The target is a DUF4391 domain-containing protein from Siminovitchia fortis.

Target sequence: FSQTQLYQRLEPFLYLVTRFYFRNSGLFEIKDDEGEIYKLQQEQKKQLDFGEKMELHMKIKRLEQQITSKLEKIKELC

Starting nanobody, numbered sequentially like the target: QVQLVESGGGLVQAGGSLTLSCVASGRAFSLYNVGWFRQAPGKEREFVAAITGGDGSTNYADSVKGRFTISRDDAKNTVYLQMNSLKPEETAVYYCAARLSGFGLTEPEFYSYWGQGTQVTVSS

All structures and effects on binding described here are computed, not measured.

The first mutant, R27K/L100A, has far lower predicted affinity than the starting nanobody, which serves as the template. There, Arg27 of CDR1 forms a salt bridge with target Glu34 and lies against target Ile30 and Leu71, while Leu100 of CDR3 rests on target Ile37 and Glu64. The mutant cannot be placed reliably. Lysine keeps the charge, but both side chains are smaller and may cover too little of the helices.

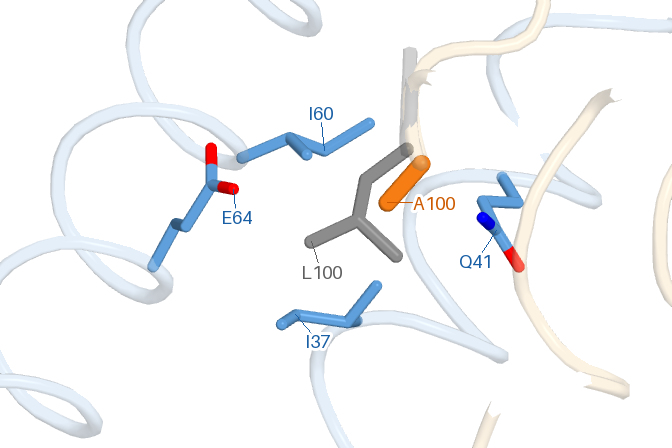
L100A overlaid on the template's pose near target Ile37 and Glu64, with the old side chain gray, the new one orange and target residues blue. Throughout, dashed lines are the polar contacts of just the one model drawn; the text goes by what most predictions agree on, which may be fewer bonds.

With S101M/Y113N, computed binding goes down sharply and the pose becomes uncertain. In the template's CDR3, Ser101 hydrogen-bonds to target Gln44 and His57, and Tyr113 to target Glu64. Methionine is bulkier than serine and lacks its hydroxyl, while asparagine may be too short to stand in for tyrosine.

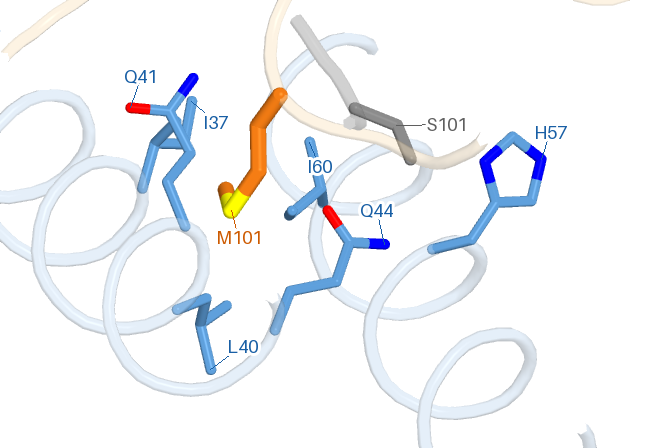
S101M overlaid on the template's pose near target Gln44 and His57.

A28K/F103E also has much lower predicted affinity. Ala28 of CDR1 sits against target Glu34, and Phe103 of CDR3 against target Phe50, Lys53 and Met54. No dependable complex emerges. Although both new charges could find an opposite charge nearby, glutamate is probably a poor substitute for a ring on this largely nonpolar patch.

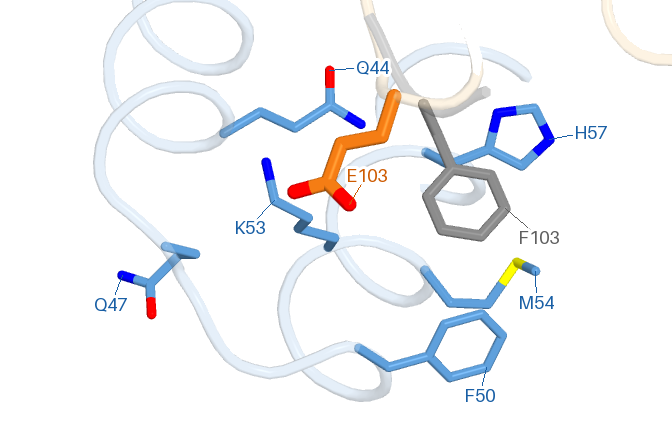
F103E overlaid on the template's pose near target Phe50, Lys53 and Met54.

Computed binding drops steeply for R27Y/D55S. The template's Arg27 pairs with target Glu34, and Asp55 of CDR2 with target Lys45. Two neutral replacements rule out both salt bridges at once, which may be why the mutant finds no settled position.

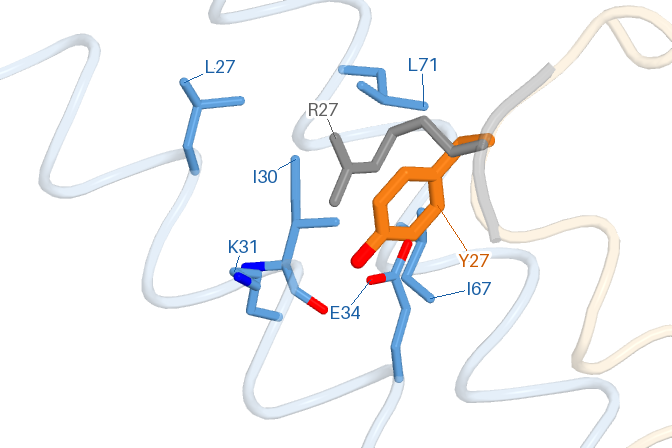
R27Y overlaid on the template's pose near target Ile30, Glu34 and Leu71.

Y32W/G53N has higher predicted affinity and becomes the template. In CDR1, Trp32 only grazes target Glu64, as the tyrosine did. In CDR2, Gly53 hardly reached target Lys45, whereas Asn53 hydrogen-bonds to target Gln41 and makes a backbone hydrogen bond with Lys45. An amide suits this polar surface, though the two mutations' contributions cannot be separated.

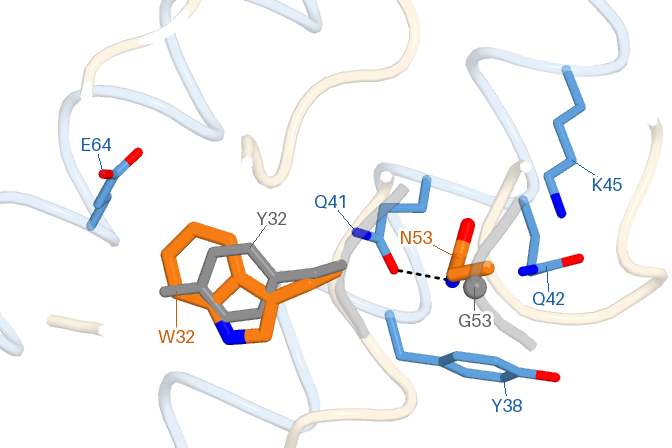
G53N and Y32W with target Gln41, Lys45 and Glu64.

For F103L/Y113R, predicted affinity is far lower than that of this new template, in which Phe103 contacts target His57 as well as Phe50, Lys53 and Met54. Leucine stays hydrophobic but lacks the flat ring, and arginine could in principle pair with target Glu64, the partner of Tyr113. The mutant nevertheless has no trustworthy pose, and either change could be responsible.

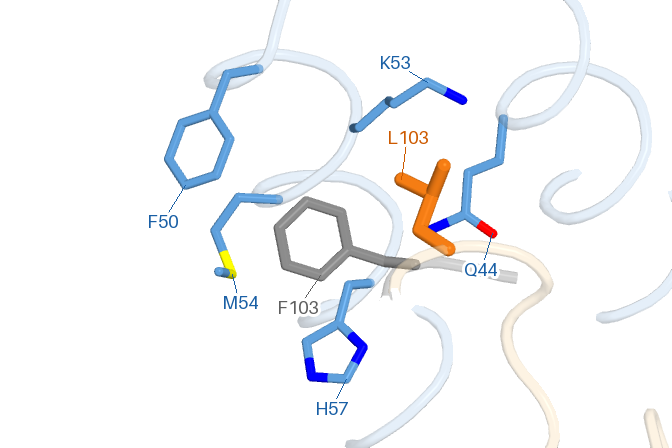
F103L overlaid on the template's pose near target Phe50, Met54 and His57.

D55E/S101G sends computed binding down by a wide margin. Glu55 keeps the charge of Asp55 but not its salt bridge to target Lys45. Gly101 only brushes target Gln44 and Ile60, where serine bonded to Gln44 and His57 and fitted against His57 and Ile60. The nanobody also loses the bonds from Asn53 to target Lys45 and from Tyr113 to target Glu64, suggesting a wider loosening.

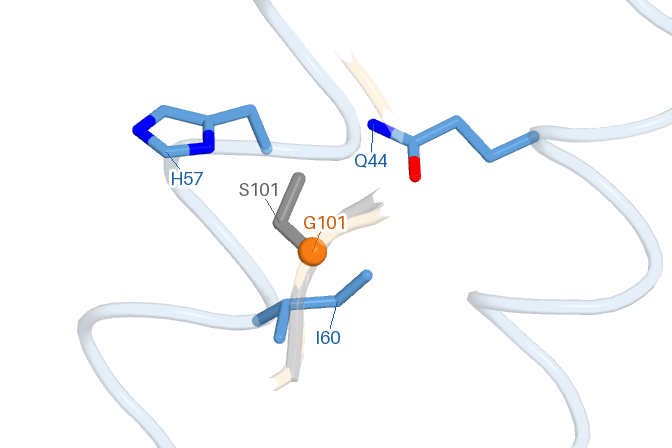
S101G with target Gln44, His57 and Ile60.

Predicted affinity is again much lower with R27N/F103Y, whose placement is unreliable. Asn27 has neither the reach nor the charge that arginine brings to target Glu34. Tyr103 retains the ring, but its hydroxyl may be hard to accommodate near target Phe50 and Met54.

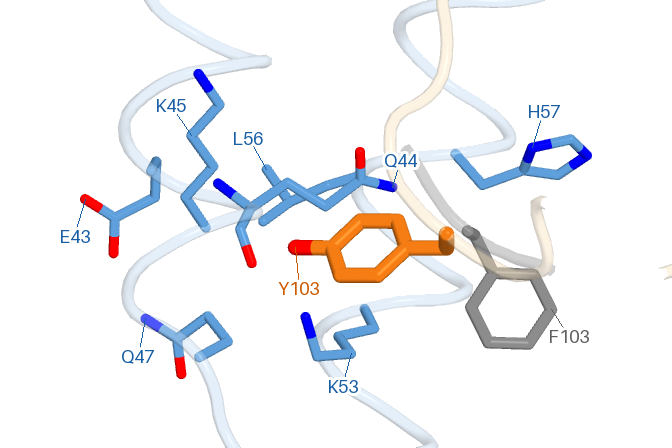
F103Y overlaid on the template's pose near target Gln44, Lys53 and His57.

N53S/R99Y leaves computed binding essentially unchanged, and the template is kept. Ser53 gives up the bonds to target Gln41 and Lys45, and Tyr99 in CDR3 loses the arginine's hydrogen bond to target His57. Ser101 and Phe103 also shed some contacts, but the nanobody's Trp32, Leu100 and Phe103 gain packing against target Glu64, Ile60 and Gln44, respectively. These shifts may offset one another.

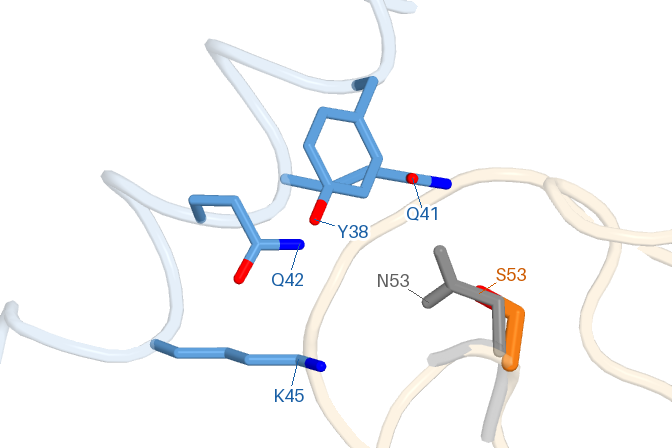
N53S with target Gln41 and Lys45.

R27H/F103Q brings a large fall in predicted affinity. Histidine is shorter than arginine and mostly neutral, so it is unlikely to keep the salt bridge to target Glu34. Glutamine offers a polar amide where Phe103 met target Phe50 and Met54. As before when either position changed, the pose is unresolved.

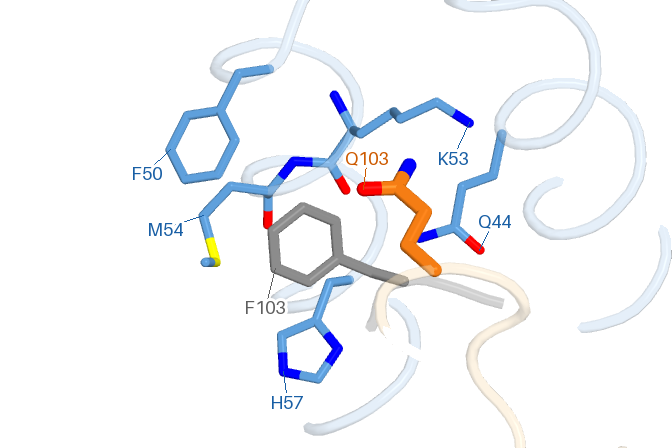
F103Q overlaid on the template's pose near target Phe50, Met54 and His57.

Computed binding goes far down with G54K/S101R, which yields no convincing complex. Gly54 of CDR2 lies just within reach of target Lys45, so a lysine there could be repelled. Arginine is probably too large for the space Ser101 occupies among target Gln44, His57 and Ile60.

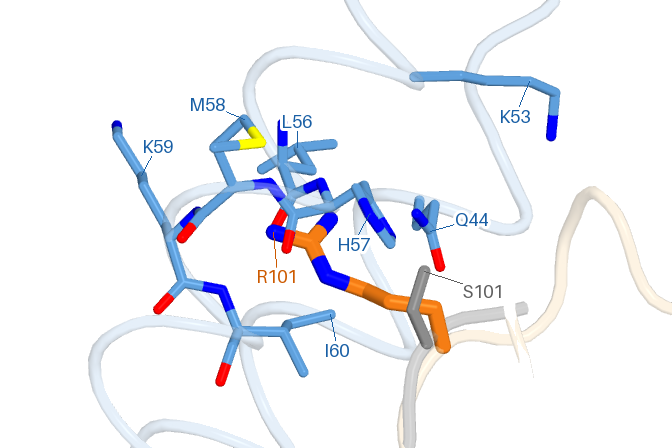
S101R overlaid on the template's pose near target Gln44, His57 and Ile60.

The mutant G54Y/L100F has much lower predicted affinity. Phe100 keeps the leucine's contacts with target Ile37 and Glu64 and its backbone hydrogen bond to Gln41, and adds target Ile60. Tyr54 merely skims target Gln41, and neighboring Asn53 loses its backbone bond to target Lys45. Replacing glycine may strain CDR2, but the contacts do not explain so large a loss.

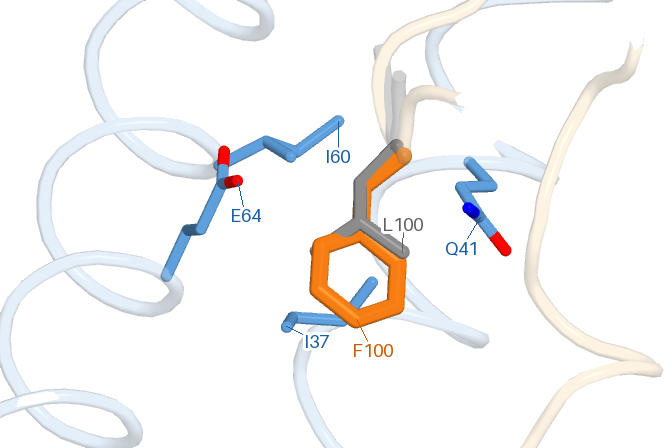
L100F with target Ile37, Gln41, Ile60 and Glu64.

With L31R/N53S, computed binding falls heavily and no firm pose is found. The template's Leu31, in CDR1, nestles against target Glu34 and Tyr38 and makes a backbone hydrogen bond to Gln41. Since Ser53 was tolerated alongside R99Y, suspicion falls on the long, charged Arg31, despite the acidic residue nearby.

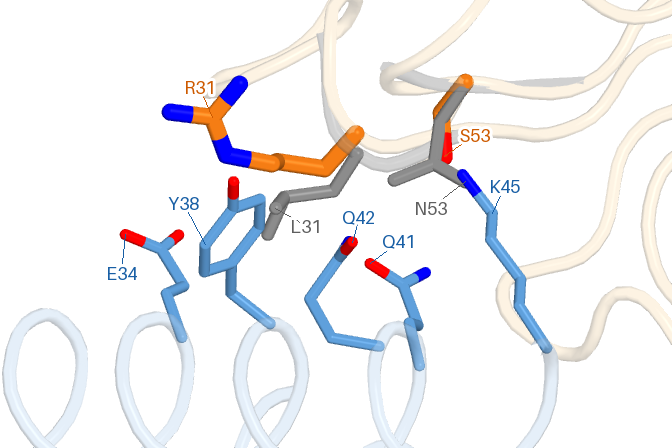
L31R and N53S overlaid on the template's pose near target Glu34, Tyr38 and Gln41.

Predicted affinity is far lower for N33K/L100P, and its binding mode is undefined. Asn33 of CDR1 has only marginal contact with target Gln41, whereas Leu100 bonds to it through the backbone. Proline lacks a backbone NH and restricts the loop, so it could disturb both that bond and the packing against target Ile37.

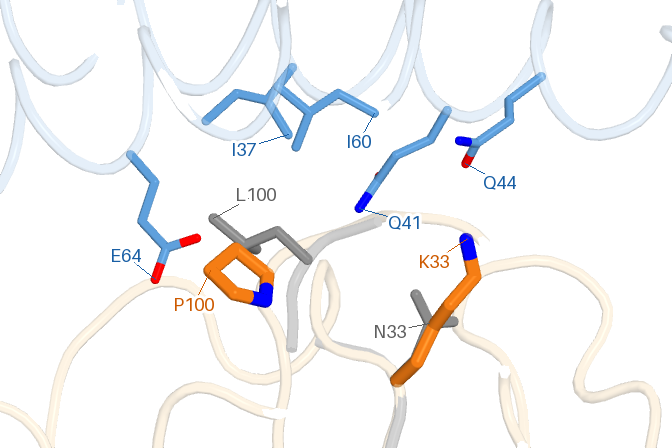
L100P and N33K overlaid on the template's pose near target Ile37, Gln41 and Glu64.

L31F/Y113L likewise lowers computed binding greatly, leaving the complex in doubt. Phenylalanine is nonpolar like Leu31 but may be too broad for its place beside target Glu34 and Tyr38. Leu113 has no hydroxyl to continue the tyrosine's hydrogen bond to target Glu64.

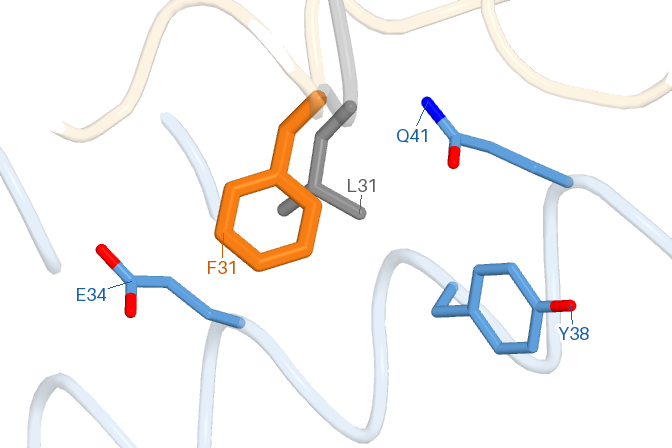
L31F overlaid on the template's pose near target Glu34, Tyr38 and Gln41.

For L31P/N53R, predicted affinity is much lower, again without a credible pose. The template's Leu31 and Asn53 both hydrogen-bond to target Gln41. Proline may distort the CDR1 backbone that makes one bond, while arginine replaces the amide with a positive charge close to target Lys45.

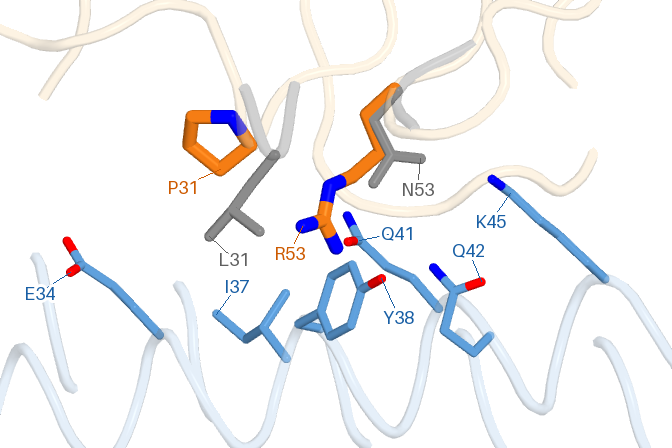
N53R and L31P overlaid on the template's pose near target Tyr38, Gln41 and Lys45.

Computed binding goes up with R99T/G102L, which becomes the template. In CDR3, Leu102 keeps the glycine's backbone hydrogen bond to target Gln44 and adds packing against Gln44 and Lys45, whose methylene groups can accommodate a nonpolar neighbor. Thr99 drops the arginine's bond to target His57, but the nanobody's Phe110 now lies against that histidine, and Ser112 replaces Tyr113 in bonding to target Glu64. The gain may reflect the leucine, the rearranged loop or both.

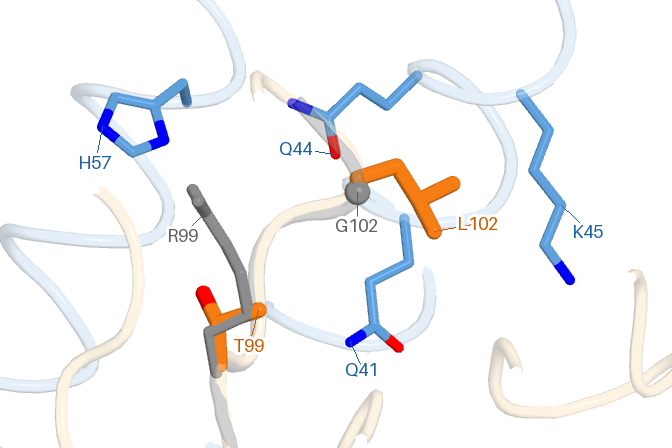
G102L and R99T with target Gln44, Lys45 and His57.

W32Y/N53G, which reverses the earlier pair of mutations, has about the same predicted affinity, so the template retains Trp32 and Asn53. Either ring at position 32 scarcely meets target Glu64, and Gly53 forfeits the bonds to target Gln41 and Lys45. The nanobody's Tyr113 regains target Glu64 as Ser112 releases it, and framework Gln1 loses contacts with target Glu64 and Ile67. The earlier benefit thus seems to depend on context, though the contacts do not show why.

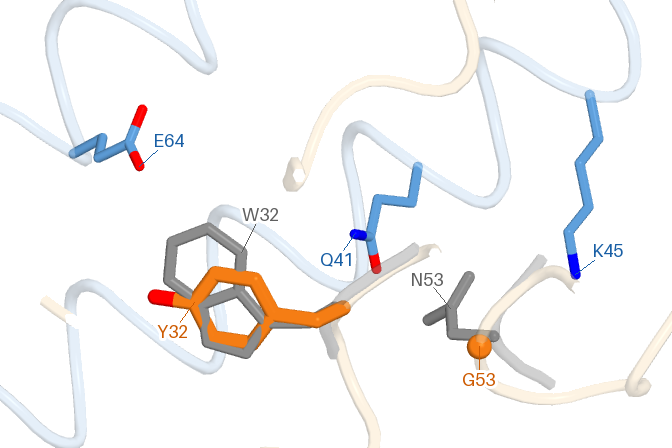
N53G and W32Y with target Gln41, Lys45 and Glu64.

Predicted affinity is higher for N53Q/S57D, and both CDR2 mutations are kept. One methylene longer than asparagine, the nanobody's Gln53 hydrogen-bonds to target Gln41 and Lys45 and also lies against Gln41, which Leu102 now contacts too. Its Asp57, like the serine before it, makes no lasting contact. The longer amide is a plausible source of the gain, but an indirect effect of the new charge cannot be excluded.

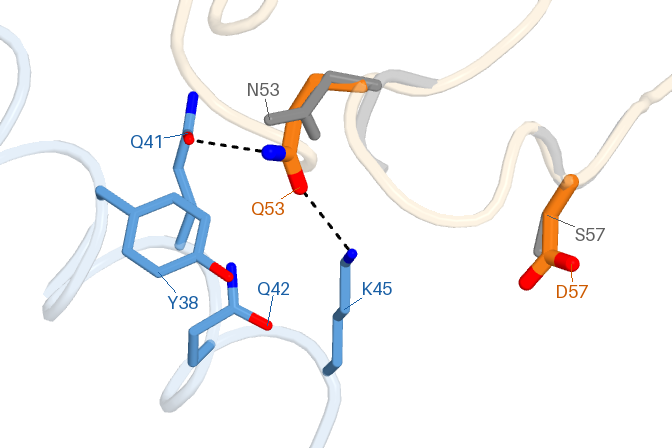
N53Q and S57D with target Gln41 and Lys45.

This mutant is the best design overall. It carries Y32W/G53Q/S57D/R99T/G102L, and has a confidently modelled interface and far higher predicted affinity than the starting nanobody.

Final sequence: QVQLVESGGGLVQAGGSLTLSCVASGRAFSLWNVGWFRQAPGKEREFVAAITQGDGDTNYADSVKGRFTISRDDAKNTVYLQMNSLKPEETAVYYCAATLSLFGLTEPEFYSYWGQGTQVTVSS

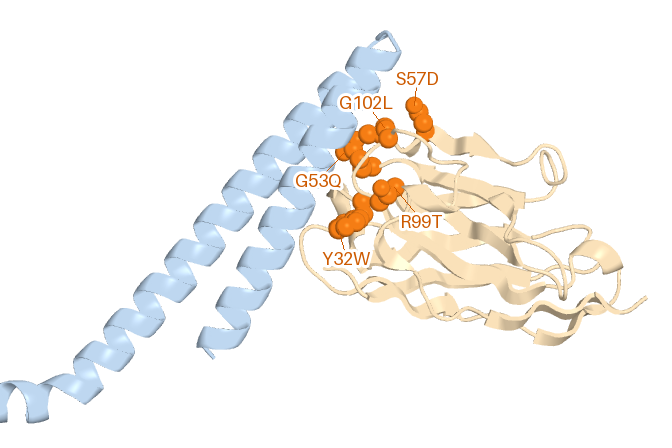
The final complex, with the target pale blue, the nanobody pale orange and side chains that differ from the start as orange spheres.

Against this helical target, the predictions favor a CDR3 with leucine at 100 against target Ile37, a small hydroxyl at 101 for target Gln44 and His57, leucine at 102 along target Gln44 and Lys45, and phenylalanine at 103 against target Phe50 and Met54. In CDR1 they favor arginine at 27 to pair with target Glu34, alanine at 28 and leucine at 31 beside target Tyr38. In CDR2 they favor glutamine at 53 for target Gln41 and Lys45, glycine at 54 and aspartate at 55 for the salt bridge to Lys45. The nanobody's Gln1, Phe110 and Ser112 complete the interface, meeting the target helix that runs from His57 to Leu71.

Positions 32, 53 and 99 tolerate some variation, and the computed gains arise where glycines near the target acquire side chains, at 53 and 102, each with a second mutation. The predictions disfavor proline at backbone-bonding positions, loss of the salt bridges, and changes of size or polarity at 31, 100, 101 and 103. Every mutant altering Tyr113 also has much lower predicted affinity, although its bond to target Glu64 is dispensable once Ser112 takes over. Because mutations always come in pairs, these preferences are inferences rather than isolated effects.